User: How does a small protein cover a site that mixes lysine- and threonine-rich loops with exposed hydrophobic side chains? The target is bacterial ribitol-5-phosphate cytidylyltransferase, and the design is a 78-residue minibinder.

Target sequence: MVVSALIFAGGSGSRMKTTTKPKQFLELYGKPIIIHTIEHFENHPMIDQIVIVCIEGWIDYLENLLLKFHIKKVVKIVSGGTTGQMSIFHGLAAMSDNIQPEDIILIHDGVRPLIDADIITNNIDCVRKHRTAITVKPVIETVIQVNAENAITNVVDRDSCQTAVAPQSFFLSDIYSLHLKAQEDGLIDMTDSATLVRYYGLELFTVMGGPENIKITTPSDFYIFKAIYEARENQQIFG

Starting design: SGELYNRIAARLDPSDQLEVIYDGDVIIVTVLGSADAAESAFDLLEDYIKTTNYDLFAFSPDDESAPIADYHFVLQRR

Folding the sequences together gives this model.
């Protein structure tokens, strides 16, 4: 039985030139965002190995970063695909030799550096109990549905809603098989793993995460990351 | 500096909006307007990093179904 993390870092600017670095390599205190993310899995006692999906031209750069920051659990780095779903599939395929029934995979964004050890543990426990674990955040704002004319057509019961984020975790055999089936069905651009798995009828179970588990997509998100990181560091230092 | 703001602004239409924020080893450039304005800003920033010790990062729009309103570039000192 092996517990693996699949960390994917897709997406770069609309222009991917050799002079431009992908945002996952932007640094906070000398450490790239993706390394901040990887360290949560590296340092977790229940994680056996890590596979990373990386932009092809940046794999060597990432390998040098892994050496610099003493990351030891990364066993393979593979290139991404044409969609986020296909990028995740490339990572899953790298682990497809000798899949065991109890092998667990946590699928996580490389630009979500603000998880903690408890969310990783709770994902693994939830997969063992329920076969699926979808990390979520509470919905604290009113959620509405709108039409093409920007008129509100429905106000959703907020107490029955949660935002699906990451990690999203499964038995490796289940999620790998469903990716193969999705490709046979011509479905290659599903929004996330939860959407893909639900499409094929498996029940999804949630793991409550904190509101701080943001995806860094804008410079504002980077400063939110900085503020929370500094608060966590000060709490650890001072007690 | 104000010089980088002025250099970029000179390449844009008056209707385009530009913000440049300096914060330690980081410079944030935000362009509101059009993809053409963002491309003009990018070309200048690409030249700017050739003579400086900054790395250039481009943040792509996150939601493919939403209108693109903002283009963000981040420079970070090596």
């Amino acid at each position: 039985m092996v517990v693996s993390a699949l960390i994917f870092a897709g997406g770069s600017g609309s222009r991917m030139k050799t002079t431009t670095k992908p945002k996952q390599f932007l640094e906070l205190y000398g450490k790239p965002i993706i390394i901040h993310t990887i360290e949560h899995f590296e340092n977790h006692p229940m994680i056996d190995q890590i596979v990373i999906v990386c932009i092809e031209g940046w794999i060597d750069y990432l390998e040098n970063l892994l050496l610099k920051f003493h990351i030891k659990k990364v066993v393979k780095i593979v290139s991404g695909g044409t969609t986020g779903q296909m990028s995740i599939f490339h990572g899953l395929a790298a682990m497809s030799d000798n899949i065991q029934p109890e092998d667990i995979i946590l699928i996580h964004d490389g630009v979500r550096p603000l998880i903690d050890a408890d969310i990783i543990t709770n994902n693994i426990d939830c997969v063992r109990k329920h076969r699926t674990a979808i990390t979520v955040k509470p919905v604290i704002e009113t959620v509405i549905q709108v039409n093409a004319e920007n008129a509100i057509t429905n106000v959703v019961d907020r107490d029955s809603c949660q935002t699906a984020v990451a990690p999203q975790s499964f038995f490796l055999s289940d999620i790998y098989s469903l990716h193969l089936k999705a490709q046979e069905d011509g479905l290659i651009d599903m929004t996330d793993s939860a959407t893909l798995v639900r499409y094929y009828g498996l029940e999804l179970f949630t793991v409550m995460g904190g509101p701080e588990n943001i995806k860094i997509t804008t410079p504002s998100d980077f400063y939110i990351f900085k503020a929370i990181y500094e608060a966590r560091e000060n709490q650890q230092i001072f007690g | 500096s104000g010089e980088l703001y002025n250099r970029i602004a000179a390449r844009l239409d008056p209707s385009d909006q530009l913000e440049v924020i300096y914060d330690g080893d980081v410079i944030i450039v935000t362009v509101l307007g059009s993809a053409d304005a963002a491309e003009s800003a990018f070309d200048l920033l690409e030249d700017y990093i050739k003579t400086t010790n900054y790395d250039l990062f481009a943040f792509s729009p996150d939601d493919e179904s939403a209108p693109i309103a903002d283009y963000h570039f981040v420079l970070q000192r090596r």

Expert: It has to bury nonpolar surface while leaving polar groups either partnered or in water. The starting design, our first incumbent, approaches with a sheet and its second helix. All structures and binding changes here come from a computer model's assessment of each variant, not from measurement.

User: What does Q76K do, in strand 4?

Expert: It is predicted to bind far worse. Binder Gln76 rests against target Leu26 and Glu27 and hydrogen-bonds to the Glu27 backbone. Lysine may be a poor substitute for that amide, but the variant cannot be placed reliably, so its contacts are unknown.

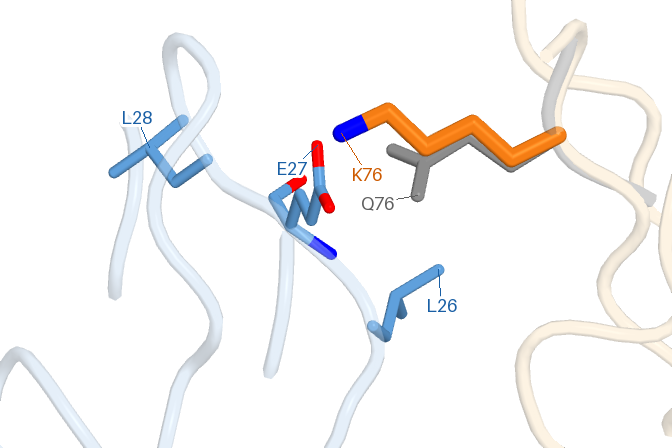
Q76K is laid onto the earlier pose beside target Leu26, Glu27 and Leu28, with the old side chain gray, the new one orange and the target blue. Only one of the repeated predictions is pictured each time, with dashes for its possible hydrogen bonds; some don't hold up in repeat predictions, and the text doesn't count them.

User: And S60Q/Q76G?

Expert: The pair is computed to be strongly unfavorable. Binder Gly76 keeps none of the glutamine's contacts, Gln60 in a loop only grazes target Met16, and the salt bridge from binder Asp62 to target Lys215 disappears. Glycine may also loosen the strand, though the two substitutions cannot be judged separately.

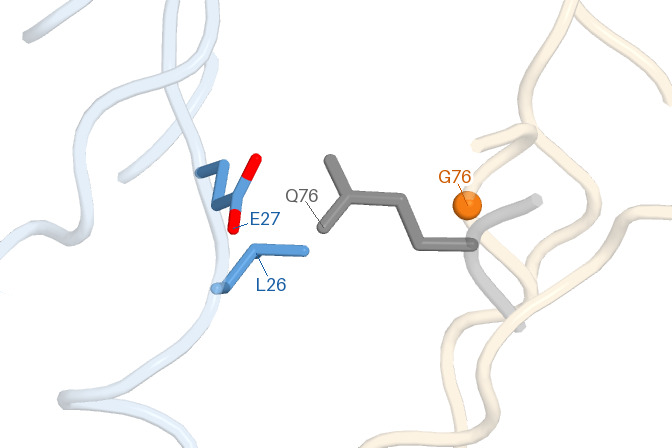
Q76G is shown with target Leu26 and Glu27.

User: How about V26L/D62E?

Expert: This variant is predicted to bind better and becomes the incumbent. In strand 2, binder Val26 hardly reaches target Tyr223, whereas the longer leucine lies against target Phe222. Binder Phe73 also gains target Met16. In exchange, loop residue 62 loses its salt bridge, and binder Phe59 and Val74 leave target Leu26. The new hydrophobic contacts plausibly outweigh these losses, but neither substitution is tested alone.

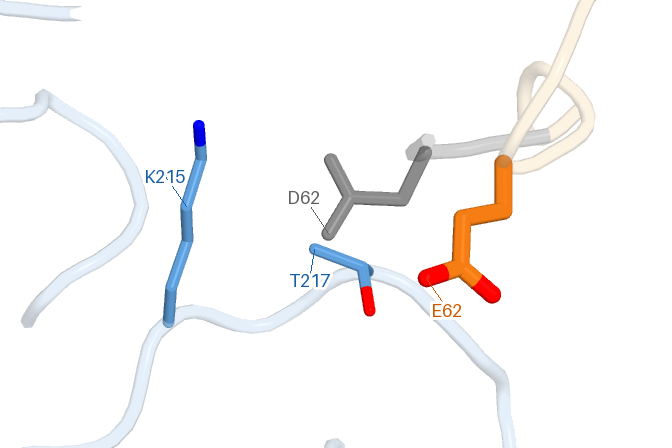
D62E appears beside target Lys215 and Thr217.

User: What happens with F42W, in helix 2?

Expert: Predicted binding is far worse. In the incumbent, Phe42 sits against target Met16 and Thr20; with tryptophan, no dependable arrangement of the complex emerges. The double ring may be too bulky for this target loop.

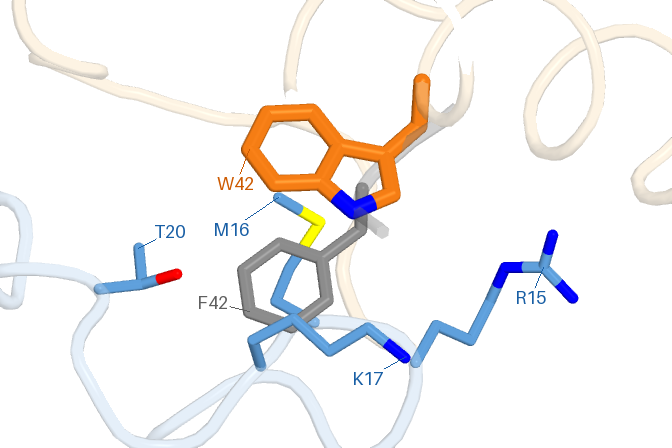
F42W is shown with target Arg15, Met16, Lys17 and Thr20.

User: And F57I/Q76R?

Expert: It is computed to be very unfavorable, and the binder's placement is again uncertain. Binder Phe57, in strand 3, normally covers target Lys21, Phe25 and Leu26. The variant removes both that broad ring and the amide at binder position 76, so either or both could be responsible.

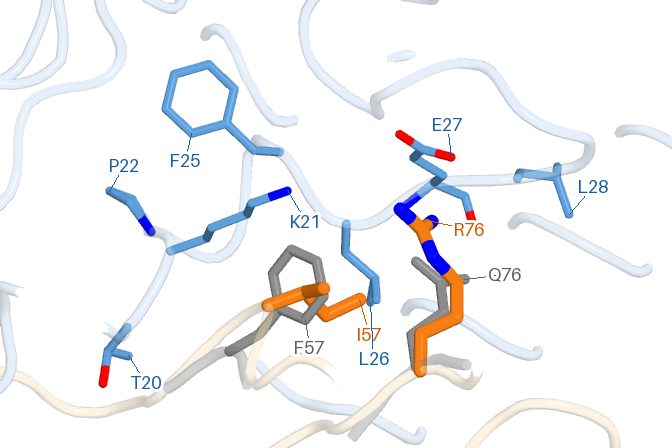
F57I/Q76R is overlaid on the earlier pose near target Lys21, Phe25, Leu26 and Glu27.

User: What about F59N, in strand 3?

Expert: Predicted binding is about the same, so the incumbent stays. Binder Phe59 contacts target Lys23, Thr217, Thr218 and Pro219, while asparagine merely brushes the first three. Meanwhile binder Phe57 gains target Pro22, and binder Val74 moves from target Pro219 to Phe222. These adjustments may compensate for the missing ring.

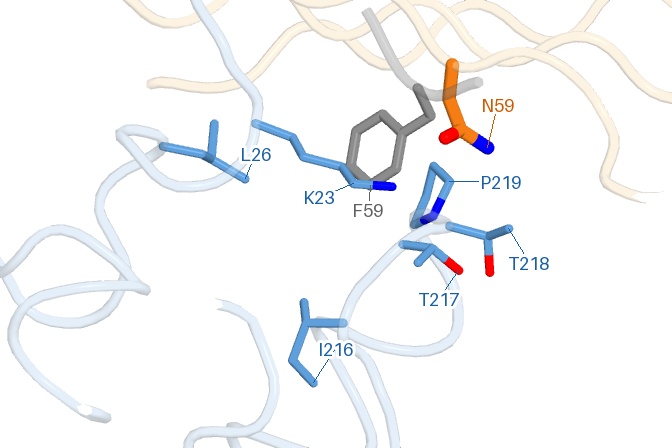
F59N is drawn among target Lys23, Leu26 and Ile216 through Pro219.

User: How does S60P fare?

Expert: It is computed to be favorable and is carried forward. Serine and proline alike only skim target Thr217, but nearby, binder Ala58 gains backbone hydrogen bonds to target Lys21 and Lys23, and binder Phe59 regains target Leu26. Proline restricts backbone rotation, so it probably holds the end of strand 3 in a shape suited to pairing with the target.

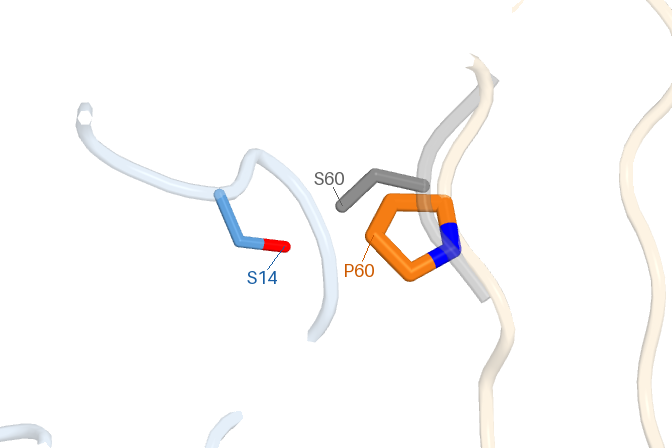
S60P is shown near target Ser14.

User: And F59D/H72Q?

Expert: This pair is predicted to bind worse. Binder Asp59 keeps only target Lys23 of the ring's partners, and Gln72 in strand 4 keeps target Pro219 but lacks the histidine's contact with Thr218. The binder shifts, separating its Ile28 from target Tyr223 and its Phe42 from target Met16. Putting a charge in a partly nonpolar patch may be costly, although H72Q could contribute.

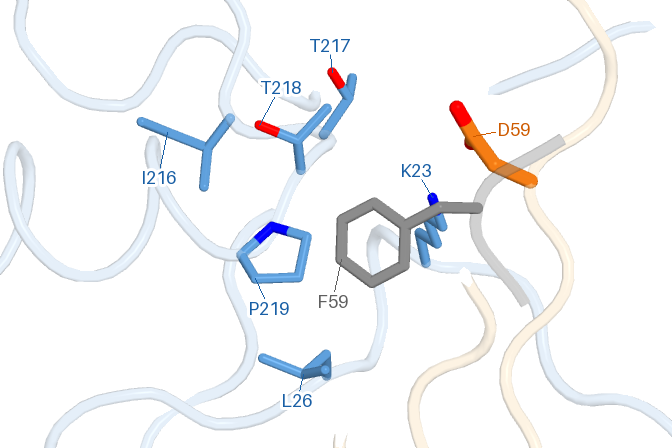
F59D appears with target Lys23, Leu26 and Ile216 through Pro219.

User: What does L56Y/Q76Y give?

Expert: A variant predicted to bind much worse. In strand 3, binder Tyr56 preserves the backbone bond to target Lys21 and touches target Thr20, which binder Phe42 loses. Binder Tyr76 still meets target Leu26 but gives up Glu27, hydrogen bond included. That loss is a likely cause, though it is not isolated here.

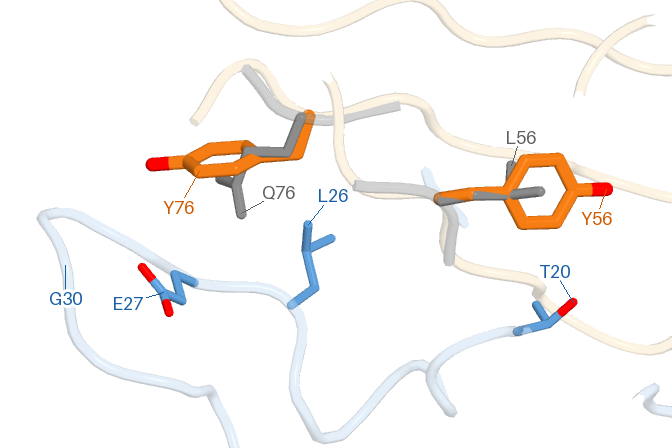
L56Y/Q76Y is shown with target Thr20, Leu26, Glu27 and Gly30.

User: What about F42E?

Expert: It is predicted to bind better, making it the new incumbent. Binder Phe42 lies against target Met16, Lys17 and Thr20. Glutamate keeps the latter two and adds a hydrogen bond to Thr20, as does binder Glu46. A loop bearing hydroxyls and positive charge seems better served by a flexible carboxylate than by an aromatic ring, which also fits the tryptophan result.

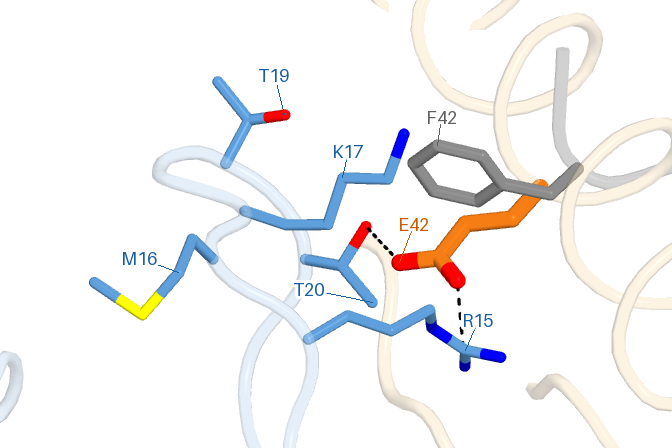
F42E is drawn beside target Arg15, Met16, Lys17, Thr19 and Thr20.

User: And E46D/L56Y?

Expert: The computed effect is neutral, and neither is kept. The shorter binder Asp46 retains the salt bridge to target Lys17 but loses hydrogen bonds to Thr19 and Thr20. Binder Tyr56 bonds to target Thr20 in place of the backbone link to Lys21, while binder Glu42 gains a bond to the target Lys17 backbone. Gains and losses appear to cancel.

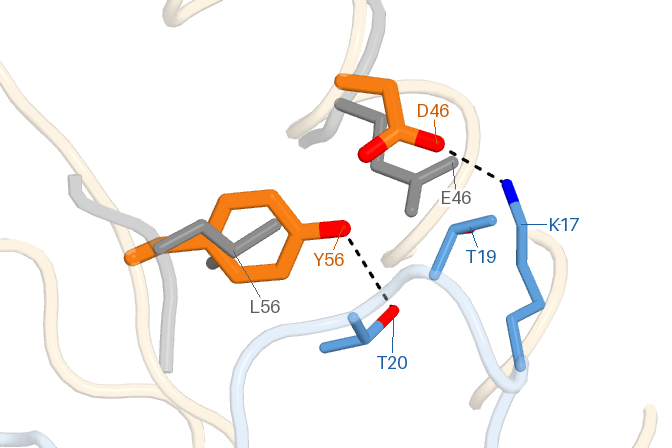
E46D/L56Y appears with target Lys17, Thr19 and Thr20.

User: How does L56V compare?

Expert: Predicted binding is essentially unchanged, so leucine stays. Valine likewise touches target Thr20 and makes the backbone bond to Lys21, an interaction that needs no particular side chain. Binder Ile28 loses target Tyr223 and binder Glu46 its salt bridge, without evident cost.

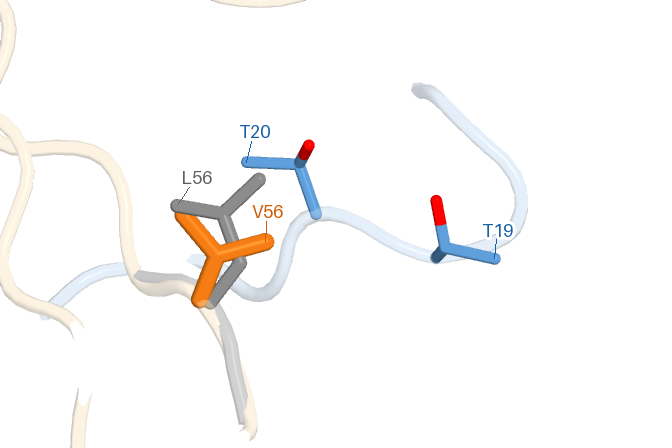
L56V is shown beside target Thr19 and Thr20.

User: What about E62Q/V74I?

Expert: It is computed to be neutral and is not adopted. In this incumbent, Glu62 forms a salt bridge with target Lys215; glutamine trades that for a hydrogen bond to target Thr217. In strand 4, binder Ile74 covers target Leu26 and Pro219 just as valine does, so both changes look chemically conservative.

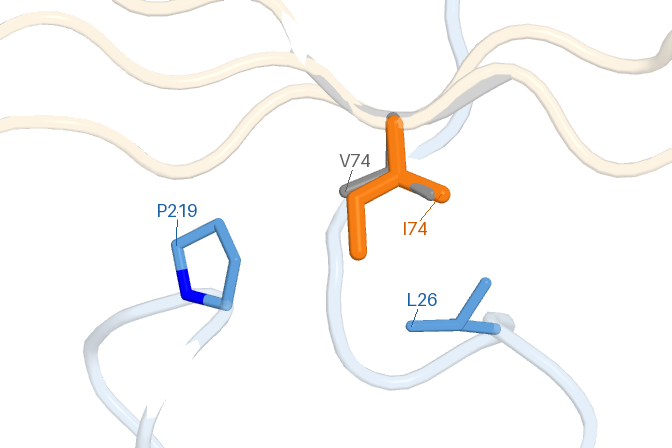
V74I is drawn with target Leu26 and Pro219.

User: And L44V/A58F?

Expert: The variant is predicted to bind about as well as the incumbent, which remains. Binder position 44, in helix 2, has no lasting target contact either way. Binder Phe58 keeps alanine's backbone bonds to target Lys21 and Lys23 and adds contact with Met16. The contacts do not explain why that addition brings no benefit.

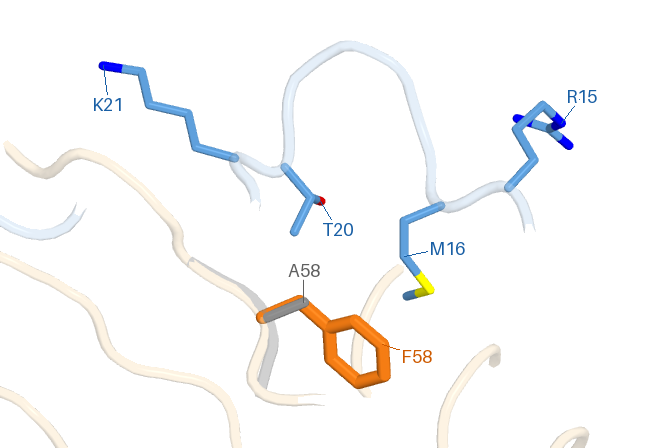
A58F appears among target Arg15, Met16, Thr20 and Lys21.

User: What do the loop substitutions S15N/E64P do?

Expert: They leave predicted binding much as it is, and are dropped. Binder position 15 makes no stable target contact with either residue. Proline removes the hydrogen bond from binder Glu64 to the backbone of target Gly13, suggesting that this bond contributes little.

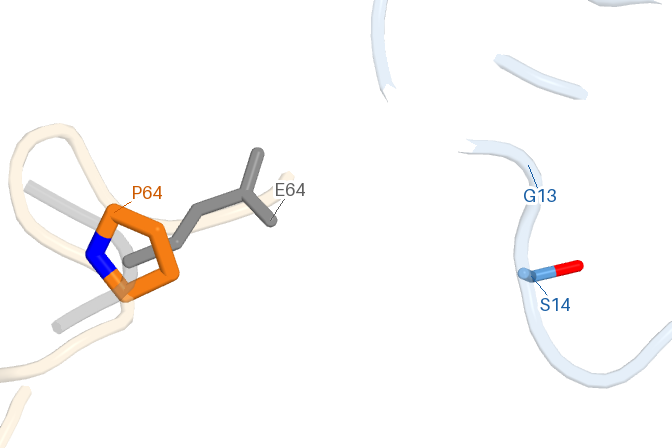
E64P is shown near target Gly13 and Ser14.

User: How about F59W/E62L?

Expert: This combination is computed to be unfavorable. Binder Trp59 retains all of phenylalanine's partners and adds target Ile216, but binder Leu62 cannot form the salt bridge to target Lys215, and binder His72 loses target Thr218. Since E62Q/V74I tolerates losing that bridge, crowding by tryptophan or the lack of any polar group at 62 seems a likelier cause.

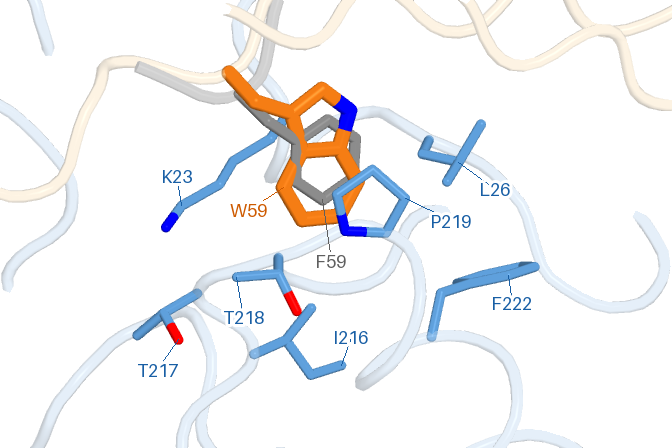
F59W is drawn with target Lys23, Leu26, Ile216 through Pro219, and Phe222.

User: And E39W/Q76K?

Expert: It is predicted to bind worse. In helix 2, binder Trp39 settles against target Arg15 and Lys17, which glutamate scarcely reaches. Binder Lys76 still touches target Leu26 and Glu27 but lacks the hydrogen bond, and binder Glu46 loses its salt bridge to target Lys17. The result fits a preference for Gln76, though tryptophan's own effect is unresolved.

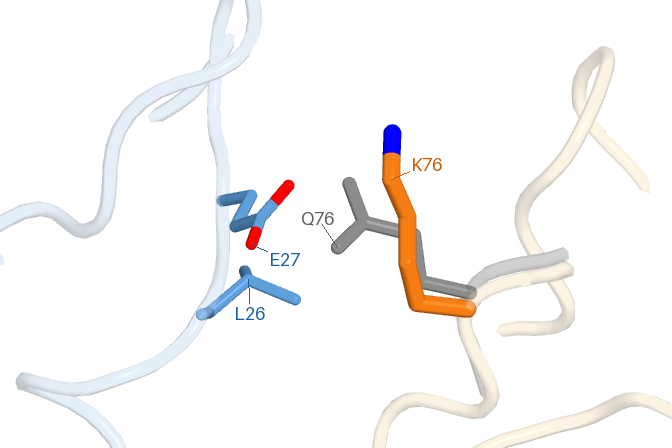
Q76K appears beside target Leu26 and Glu27.

User: What happens with L26Y/F59V?

Expert: The computed effect is unfavorable. The binder's Leu26 lies against target Phe222 and Tyr223, and tyrosine abandons both for a hydrogen bond to the target Glu27 backbone. Binder Val59 reaches only target Lys23, and binder Gln76 loses target Leu26. Thinner hydrophobic coverage at both substituted positions probably explains the decline.

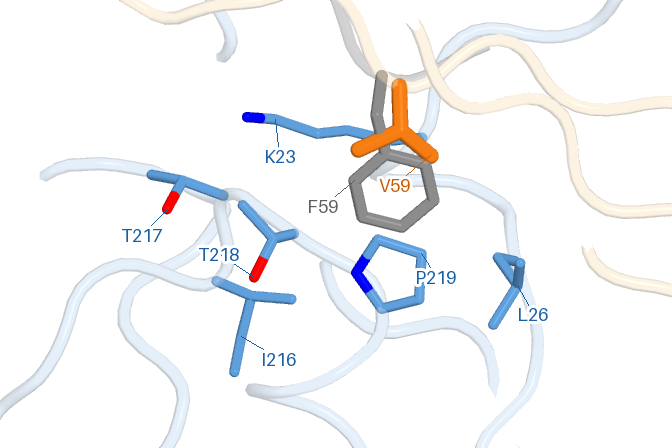
F59V is shown among target Lys23, Leu26 and Ile216 through Pro219.

User: Which design ranks highest overall?

Expert: The one carrying V26L/F42E/S60P/D62E. It is predicted to bind far better than the start, with a confidently modelled interface.

Its sequence: SGELYNRIAARLDPSDQLEVIYDGDLIIVTVLGSADAAESAEDLLEDYIKTTNYDLFAFPPEDESAPIADYHFVLQRR

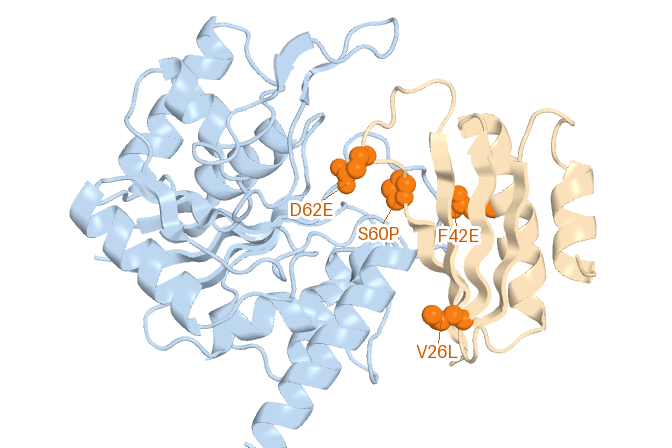
The final complex shows the target in pale blue and the binder in pale orange, with side chains that differ from the start as orange spheres.

User: So what does this target want from a binder?

Expert: The predictions favor backbone pairing supported by hydrophobic contact. Binder residues 56 and 58 hydrogen-bond to the target backbone at Lys21 and Lys23 and tolerate other side chains, while Pro60 appears to set up that geometry. Binder Phe57, Phe59, His72 and Val74 cover the surface around target Phe25, Leu26 and Pro219, and the binder's aliphatic Leu26 and Ile28 meet target Phe222 and Tyr223.

Among polar contacts, the predictions favor acidic side chains at binder positions 42 and 46, facing target Lys17, Thr19 and Thr20, and glutamine at 76, bonding to the target Glu27 backbone. Binder position 62 accepts glutamate or glutamine.

They argue against tryptophan at binder position 42 and against replacing Gln76, since every variant that does so is predicted to bind worse. Position 59 is less clear: asparagine is tolerated, while aspartate, valine and tryptophan appear only in unfavorable pairs, leaving phenylalanine the best-supported choice.